# A helical minibinder against RusA

The binder covers a patch of RusA, a crossover junction endodeoxyribonuclease from a Planctomycetota bacterium, where two helices and their neighbouring loops mix hydrophobic side chains with charged ones. All structures here are computed, and every verdict rests on a prediction about the interface rather than a measured affinity.

Target: MIELDLPYPPSINNYYGYSKRGVYIKSHGRQYRIDVFNLLRELDIQIMQGKLSVDVDLYPPDKRRRDIDNPMKCLLDALEHGGAYVNDSQIYKLVIEKKEKVVGGKCLVRIRSLIN

Starting binder, 94 residues: SEYRKILIEYYPRAGQVLLLKLLNEMKEPEARRLIKEFLKNLDKKTGKDLLKFAKKIKREFPDFSPDAEKYYEELKDVAKEFIEEQEKEAEENQ

Predicted starting complex, target first:
């Protein structure tokens, strides 16, 4: 099992941009991918193969209303590009819990292999 | 310079993930063998090596699924950024 203490993910509007050429990653999104990678590197995380279960505790940075699933696309993309796993299609169980506000925000991610 | 060391490690990792994604899309046994062999030695590869390899696979096995096309395009972008960061690091060390 891996446990990651990460910054609160950027909103999808700060992560992706859209142009006539298609979808691209914005500077905040690129920085988030790099920040996630650096944690995976510091923890010497190997790319996880096979089916996965992922638990996410979201600690928002303020009291603004936020949909619970809004940060998931960006978080799962950054974990993928940072090499926690190859593809988010490996995730067979995803549990998301909204927690209390924390100054600056954060999210706790736990990833484990499923036996099957 | 410390940030650039992180980038020099990030882009090959992103490339590794994209090569694994591409591998999962490829049906041809020889294409799969070549990608696996390249992955085994990835820590010894430059951004130029990565770019050349991506183009080789597309040239020799051009019947890509839509997902394989997407991974190939992302892989080229990652390789170009990796080349750029390696060139900047070389200039800093002069």
């Amino acid at each position: 099992m891996i446990e990651l203490d990460l910054p609160y993910p950027p909103s999808i509007n700060n992560y992706y941009g859209y142009s006539k050429r298609g979808v691209y990653i914005k500077s905040h999104g690129r920085q988030y991918r790099i920040d996630v990678f650096n944690l995976l590197r510091e923890l010497d995380i190997q790319i996880m193969q096979g089916k996965l279960s992922v638990d996410v505790d979201l600690y928002p940075p303020d009291k603004r209303r936020r949909d619970i699933d809004n940060p998931m696309k960006c978080l799962l993309d950054a974990l993928e590009h940072g090499g926690a796993y190859v593809n988010d299609s490996q995730i067979y169980k995803l549990v998301i819990e909204k927690k209390e506000k924390v100054v600056g925000g954060k999210c706790l991610v736990r990833i484990r292999s499923l036996i099957n | 310079s410390e940030y650039r060391k992180i980038l020099i490690e990030y882009y090959p990792r992103a490339g590794q993930v994209l090569l694994l994604k591409l591998l999962n899309e490829m049906k041809e046994p020889e294409a799969r063998r070549l990608i696996k062999e390249f992955l085994k030695n990835l820590d010894k590869k430059t951004g130029k090596d990565l770019l050349k390899f991506a183009k080789k696979i597309k040239r020799e096995f051009p019947d890509f699924s839509p997902d394989a096309e997407k991974y190939y395009e992302e892989l080229k972008d990652v390789a170009k950024e990796f080349i750029e960061e390696q060139e900047k690091e070389a200039e800093e060390n002069q």

Each step alters the template, meaning the best design so far. Substitutions are always in the binder, and lie in its first helix unless stated otherwise.

## Step 1

Q: What does V17I/K21N do to the starting design?

A: Computed binding goes down sharply. In the template, both binder residues rest against target Val86, and Lys21 forms a salt bridge with target Glu80. The variant has no reliable placement. Asparagine cannot supply that charge pair, but the extra bulk of isoleucine could also be responsible.

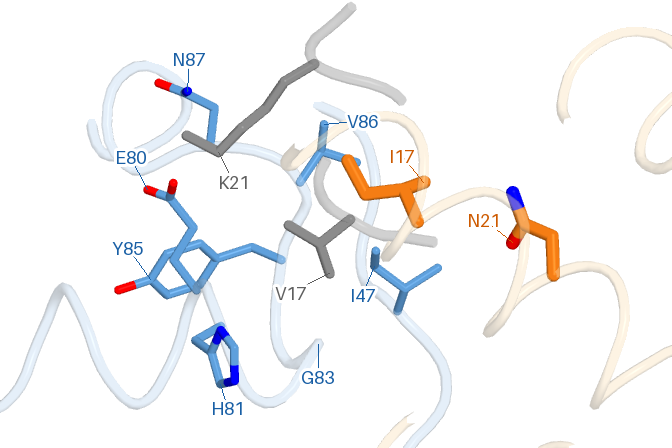
V17I/K21N near target Glu80 and Val86, with old side chains gray, new ones orange and target residues blue. Here and below, any dashes link polar atoms that lie close in one sampled model; only those that persist from model to model count as bonds in the text.

## Step 2

Q: What follows from Y11D?

A: It is predicted to weaken binding greatly. Binder Tyr11 only grazes target Arg30, so the contacts do not explain why aspartate leaves the binder without a dependable pose.

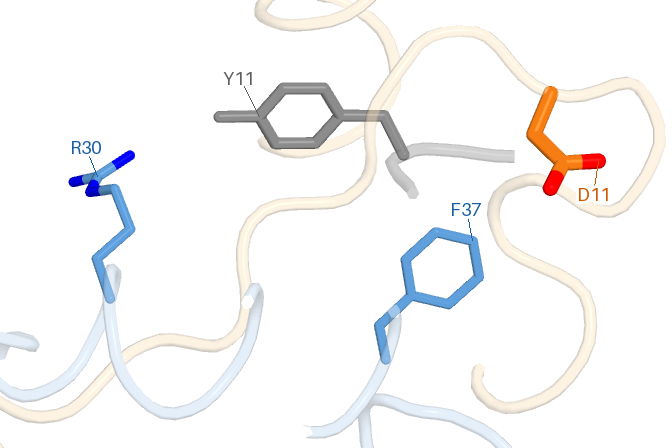
Y11D laid onto the template's pose, with target Arg30 and Phe37.

## Step 3

Q: How does L7F/L20A fare?

A: Predicted binding falls steeply, and the docking becomes uncertain. Binder Leu7 ordinarily lies against target Ile34, and Leu20 against target Val86. Phenylalanine may crowd the first contact, or alanine may fall short of the second.

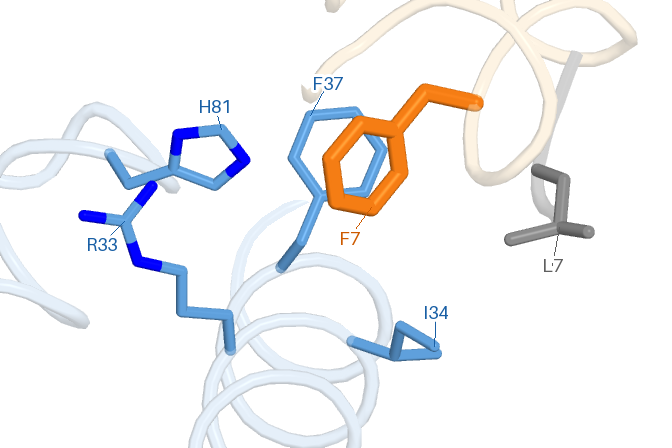
L7F with target Arg33, Ile34, Phe37 and His81.

## Step 4

Q: What is the effect of Y3F/L20H?

A: The pair is predicted to diminish binding, and no clear pose emerges. Phenylalanine lacks the hydroxyl with which binder Tyr3 can hydrogen-bond to target Gln31, while histidine brings polarity to the contact with target Val86. Either could matter.

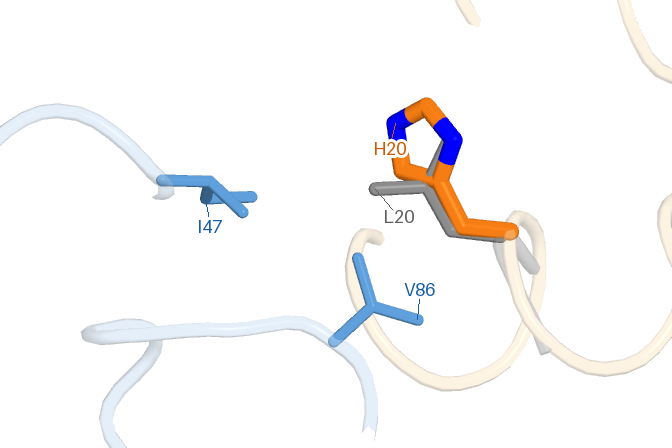
L20H with target Ile47 and Val86.

## Step 5

Q: What happens with Y11R?

A: Computed binding drops heavily, leaving no trustworthy pose. Arginine might repel target Arg30, which the tyrosine brushes, but aspartate fared as poorly, so charge alone is an incomplete explanation.

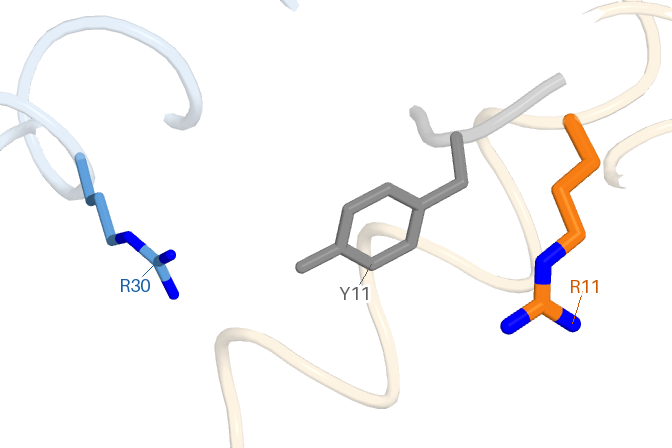
Y11R beside target Arg30.

## Step 6

Q: What comes of V17L/Y71H, spanning the first and fourth helices?

A: These substitutions are predicted to weaken binding severely. Binder Val17 meets target Val86, whereas Tyr71 hardly reaches target Asn87; the variant cannot be placed with confidence. Space at position 17 may be tight, though neither larger residue has been tried alone.

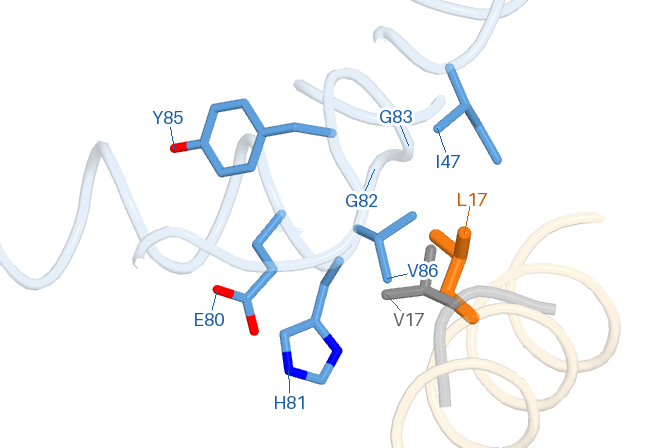
V17L with target Ile47, Glu80 and Val86.

## Step 7

Q: How does R13E/E81Q compare, with its second substitution in the fourth helix?

A: Computed binding goes far down, and the pose is unresolved. Binder Arg13 lies against target Phe37, Ile47 and Gly83 and hydrogen-bonds to the backbone of Ile45, Gly82 and Gly83. Glutamate cannot donate such bonds, making it the likelier cause, since binder Glu81 has no lasting target contact.

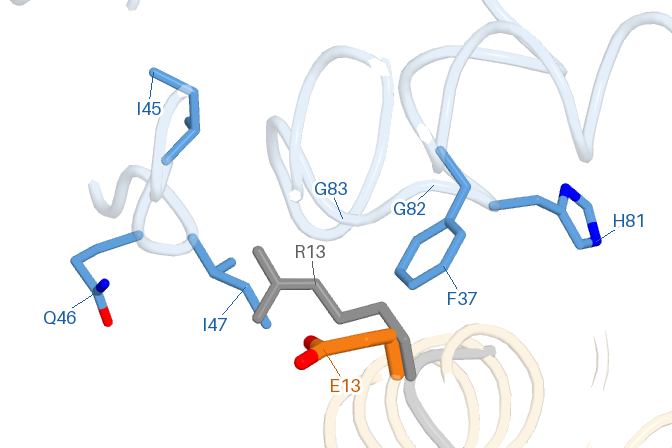
R13E laid onto the template's pose, with target Phe37, Ile45, Gly82 and Gly83.

## Step 8

Q: What does L7A/R13L do?

A: It is predicted to diminish binding greatly, with no settled pose. Alanine offers target Ile34 less surface, and leucine cannot reproduce the arginine's hydrogen bonds to the target backbone. Their shares of the loss cannot be separated.

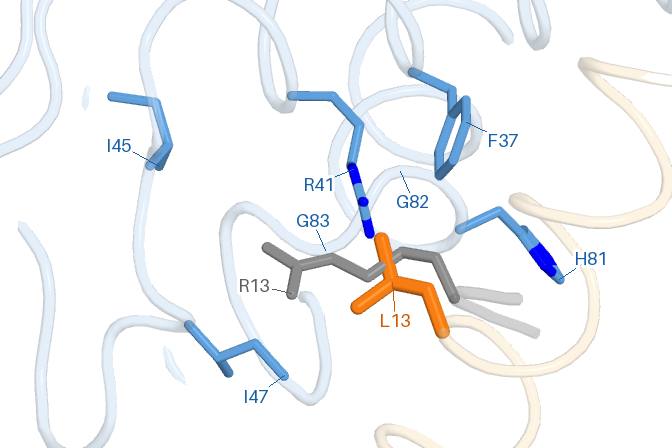
R13L with target Phe37, Ile47, Gly82 and Gly83.

## Step 9

Q: What is the result of A14E?

A: It is predicted to strengthen binding greatly and becomes the template. Binder Ala14 scarcely reaches target His81. Glutamate packs against that histidine, hydrogen-bonds to it and forms a salt bridge with target Arg33, suggesting that its length and charge suit this spot.

Other contacts appear too: binder Tyr10 meets target Arg33, Leu20 meets target Ile47, and Lys21 hydrogen-bonds to the backbone of target Val86.

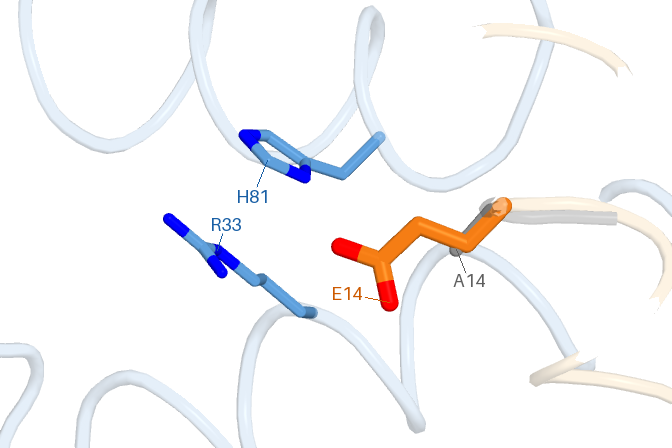
A14E with target Arg33 and His81.

## Step 10

Q: How does I6L/P12R affect the design carrying Glu14?

A: The pair is predicted to boost binding substantially, and both substitutions enter the template. Binder Ile6 touches only target Phe37 in the preceding design, whereas leucine also reaches Ile34 and Asn38. Neither residue at position 12 contacts the target steadily, but replacing proline may steady the helix. Neither substitution can take sole credit.

Binder Arg13 gains packing on target Gly82 but loses its bond to the Ile45 backbone. Also gone are binder Tyr3's packing on target Ile34 and binder Glu9's salt bridge with target Arg41.

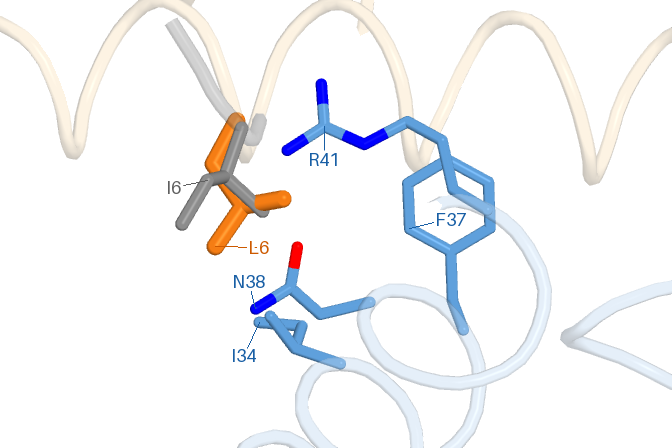
I6L with target Ile34, Phe37, Asn38 and Arg41.

## Step 11

Q: What happens with E9Y/R13Y?

A: Computed binding goes down steeply. Binder Glu9 and Arg13 both lean on target Phe37, yet two aromatic replacements yield no credible pose. Crowding, or loss of the arginine's bond to the target Gly82 backbone, could be responsible.

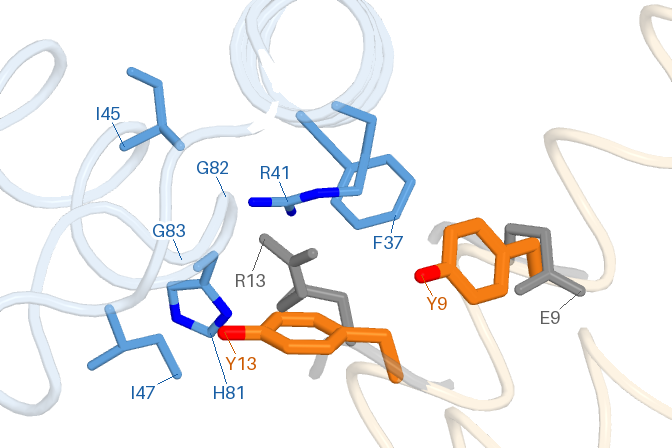
E9Y/R13Y with target Phe37, Arg41 and Gly82.

## Step 12

Q: What follows from E14A/K55E, in the first and third helices?

A: Predicted binding weakens markedly. Alanine gives up the glutamate's hydrogen bond and packing with target His81, keeping only a glancing touch. Binder position 55 makes no steady target contact with either charge, so suspicion falls on position 14.

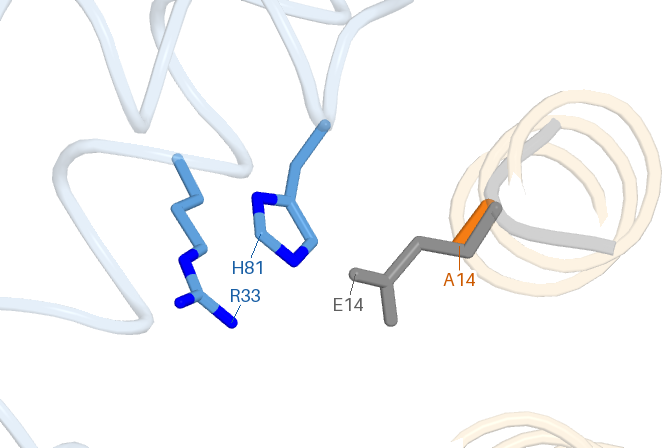
E14A with target Arg33 and His81.

## Step 13

Q: What is the effect of R13Q?

A: It is predicted to weaken binding. Glutamine preserves the packing on target Phe37, Gly82 and Gly83 but loses the hydrogen bond to the Gly82 backbone. Arginine's long, positively charged side chain appears to supply something that packing alone does not.

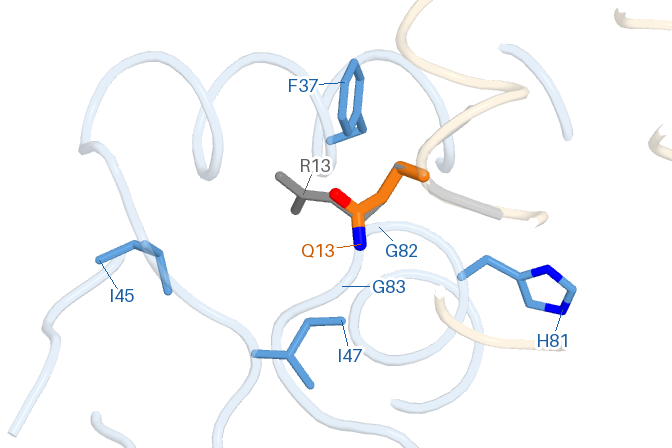
R13Q with target Phe37, Gly82 and Gly83.

## Step 14

Q: What does E14A do by itself?

A: Computed binding falls sharply as the hydrogen bond and close packing with target His81 disappear. This substitution is therefore enough to produce a large loss without K55E, in agreement with step 9.

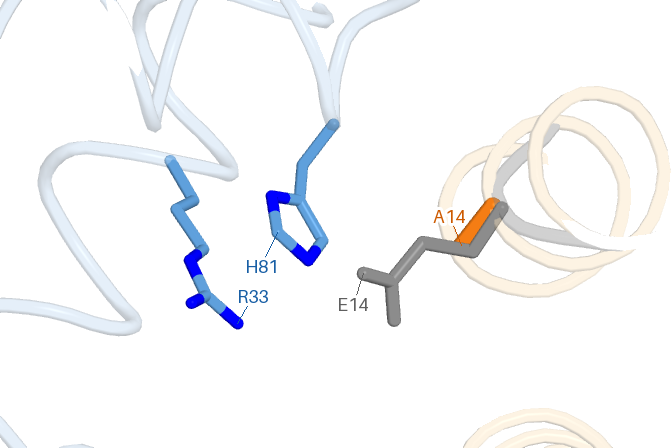
E14A beside target Arg33 and His81.

## Step 15

Q: How does Y10F compare?

A: Predicted binding is essentially unchanged, and the template keeps Tyr10. Either ring lies against target Arg33, Ile34 and Phe37, which suggests that the hydroxyl contributes little.

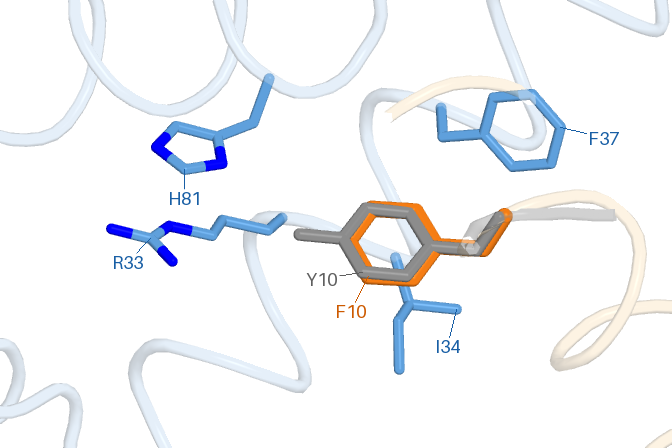
Y10F with target Arg33, Ile34 and Phe37.

## Step 16

Q: What comes of L6K?

A: It is predicted to diminish binding strongly. Binder Leu6 nestles against target Ile34, Phe37 and Asn38, while lysine merely skims the last two. A flexible, charged side chain probably suits this largely hydrophobic patch poorly. Binder Tyr3 also loses its bond to target Gln31, and new packing of binder Glu9 and Arg13 on target Arg41 and Ile47, respectively, does not compensate.

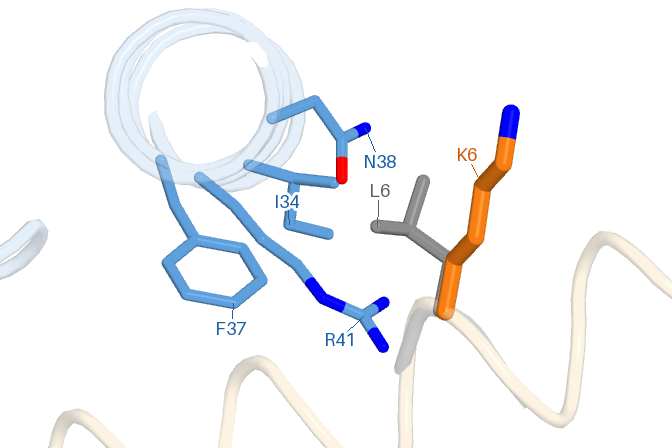
L6K with target Ile34, Phe37 and Asn38.

## Step 17

Q: How does R13F/Q16F fare?

A: Computed binding goes down a long way. Binder Phe13 retains the arginine's packing partners and adds target Ile47, but cannot hydrogen-bond to the Gly82 backbone. Phe16 only brushes Ile47, which Gln16 packs against. Binder Val17 and Leu20 lose contact with target Val86 and Ile47, respectively, perhaps displaced by the rings.

The loss comes despite salt bridges from binder Glu14 to target Arg33 and from binder Asp77 to target Arg21.

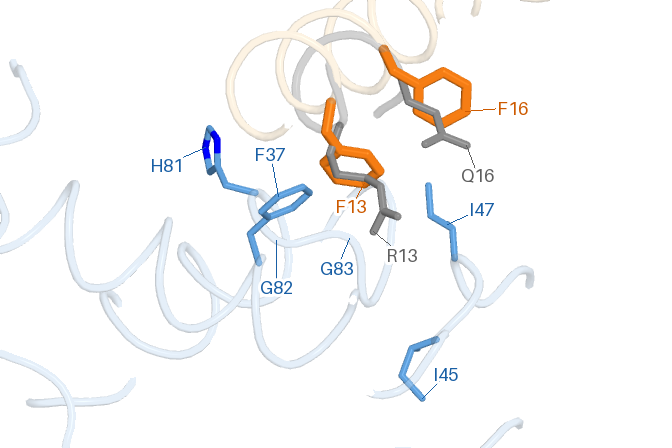
R13F/Q16F with target Phe37, Ile47 and Gly82.

## Step 18

Q: What is the result of Y10F/Y11E?

A: Computed binding holds about level, so the template stays. Binder Phe10 keeps the tyrosine's contacts, and Glu11 turns a faint touch on target Arg30 into a salt bridge, without evident benefit. The contrast with Y11D could reflect glutamate's longer reach or the different template.

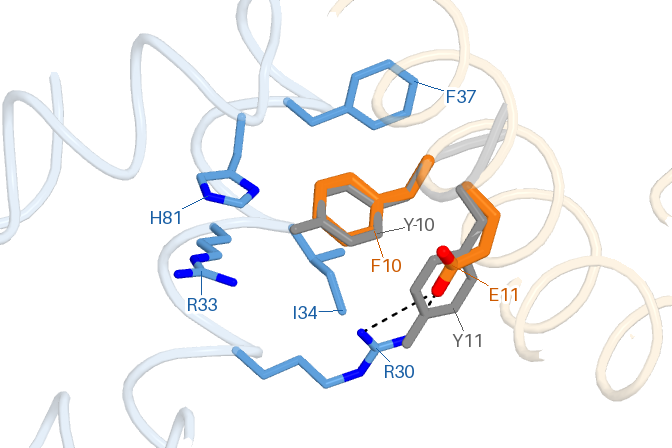
Y10F/Y11E with target Arg30, Arg33, Ile34 and Phe37.

## What this target wants

The best design comes from step 10 and carries I6L/P12R/A14E. Its modelled interface is confident, and it is predicted to bind far more strongly than the starting design.

Final binder: SEYRKLLIEYYRREGQVLLLKLLNEMKEPEARRLIKEFLKNLDKKTGKDLLKFAKKIKREFPDFSPDAEKYYEELKDVAKEFIEEQEKEAEENQ

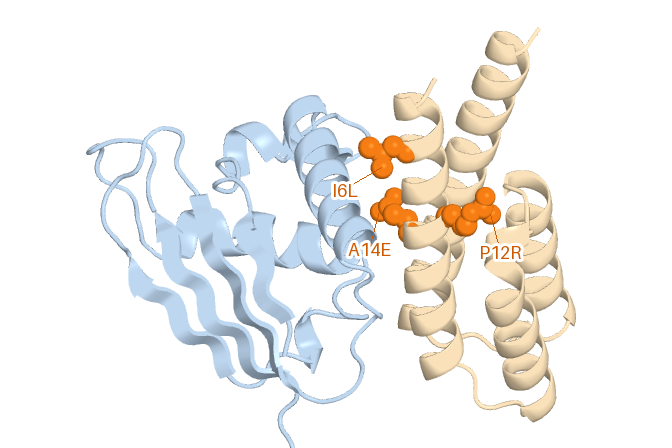
The final complex, with the target pale blue, the binder pale orange and side chains that differ from the start as orange spheres.

The predictions favor an interface carried by the binder's first helix. At one end, hydrophobic Leu6 and Leu7 and an aromatic ring at position 10, tyrosine or phenylalanine, cover the target patch around Ile34 and Phe37. In the middle, the clearest preferences are Arg13, bonding to the target Gly82 backbone, and Glu14, engaging target His81.

Further along, binder Gln16, Val17 and Leu20 cover target Ile47 and Val86, and Lys21 pairs with target Glu80. These residues, like Tyr3, Leu7 and Glu9, were changed only in pairs, so the case for keeping each is less direct.

The predictions argue against lysine at position 6, alanine at 14 and every tested replacement of Arg13. Aspartate and arginine at 11 fare poorly in the starting design, and added salt bridges do not guarantee stronger computed binding.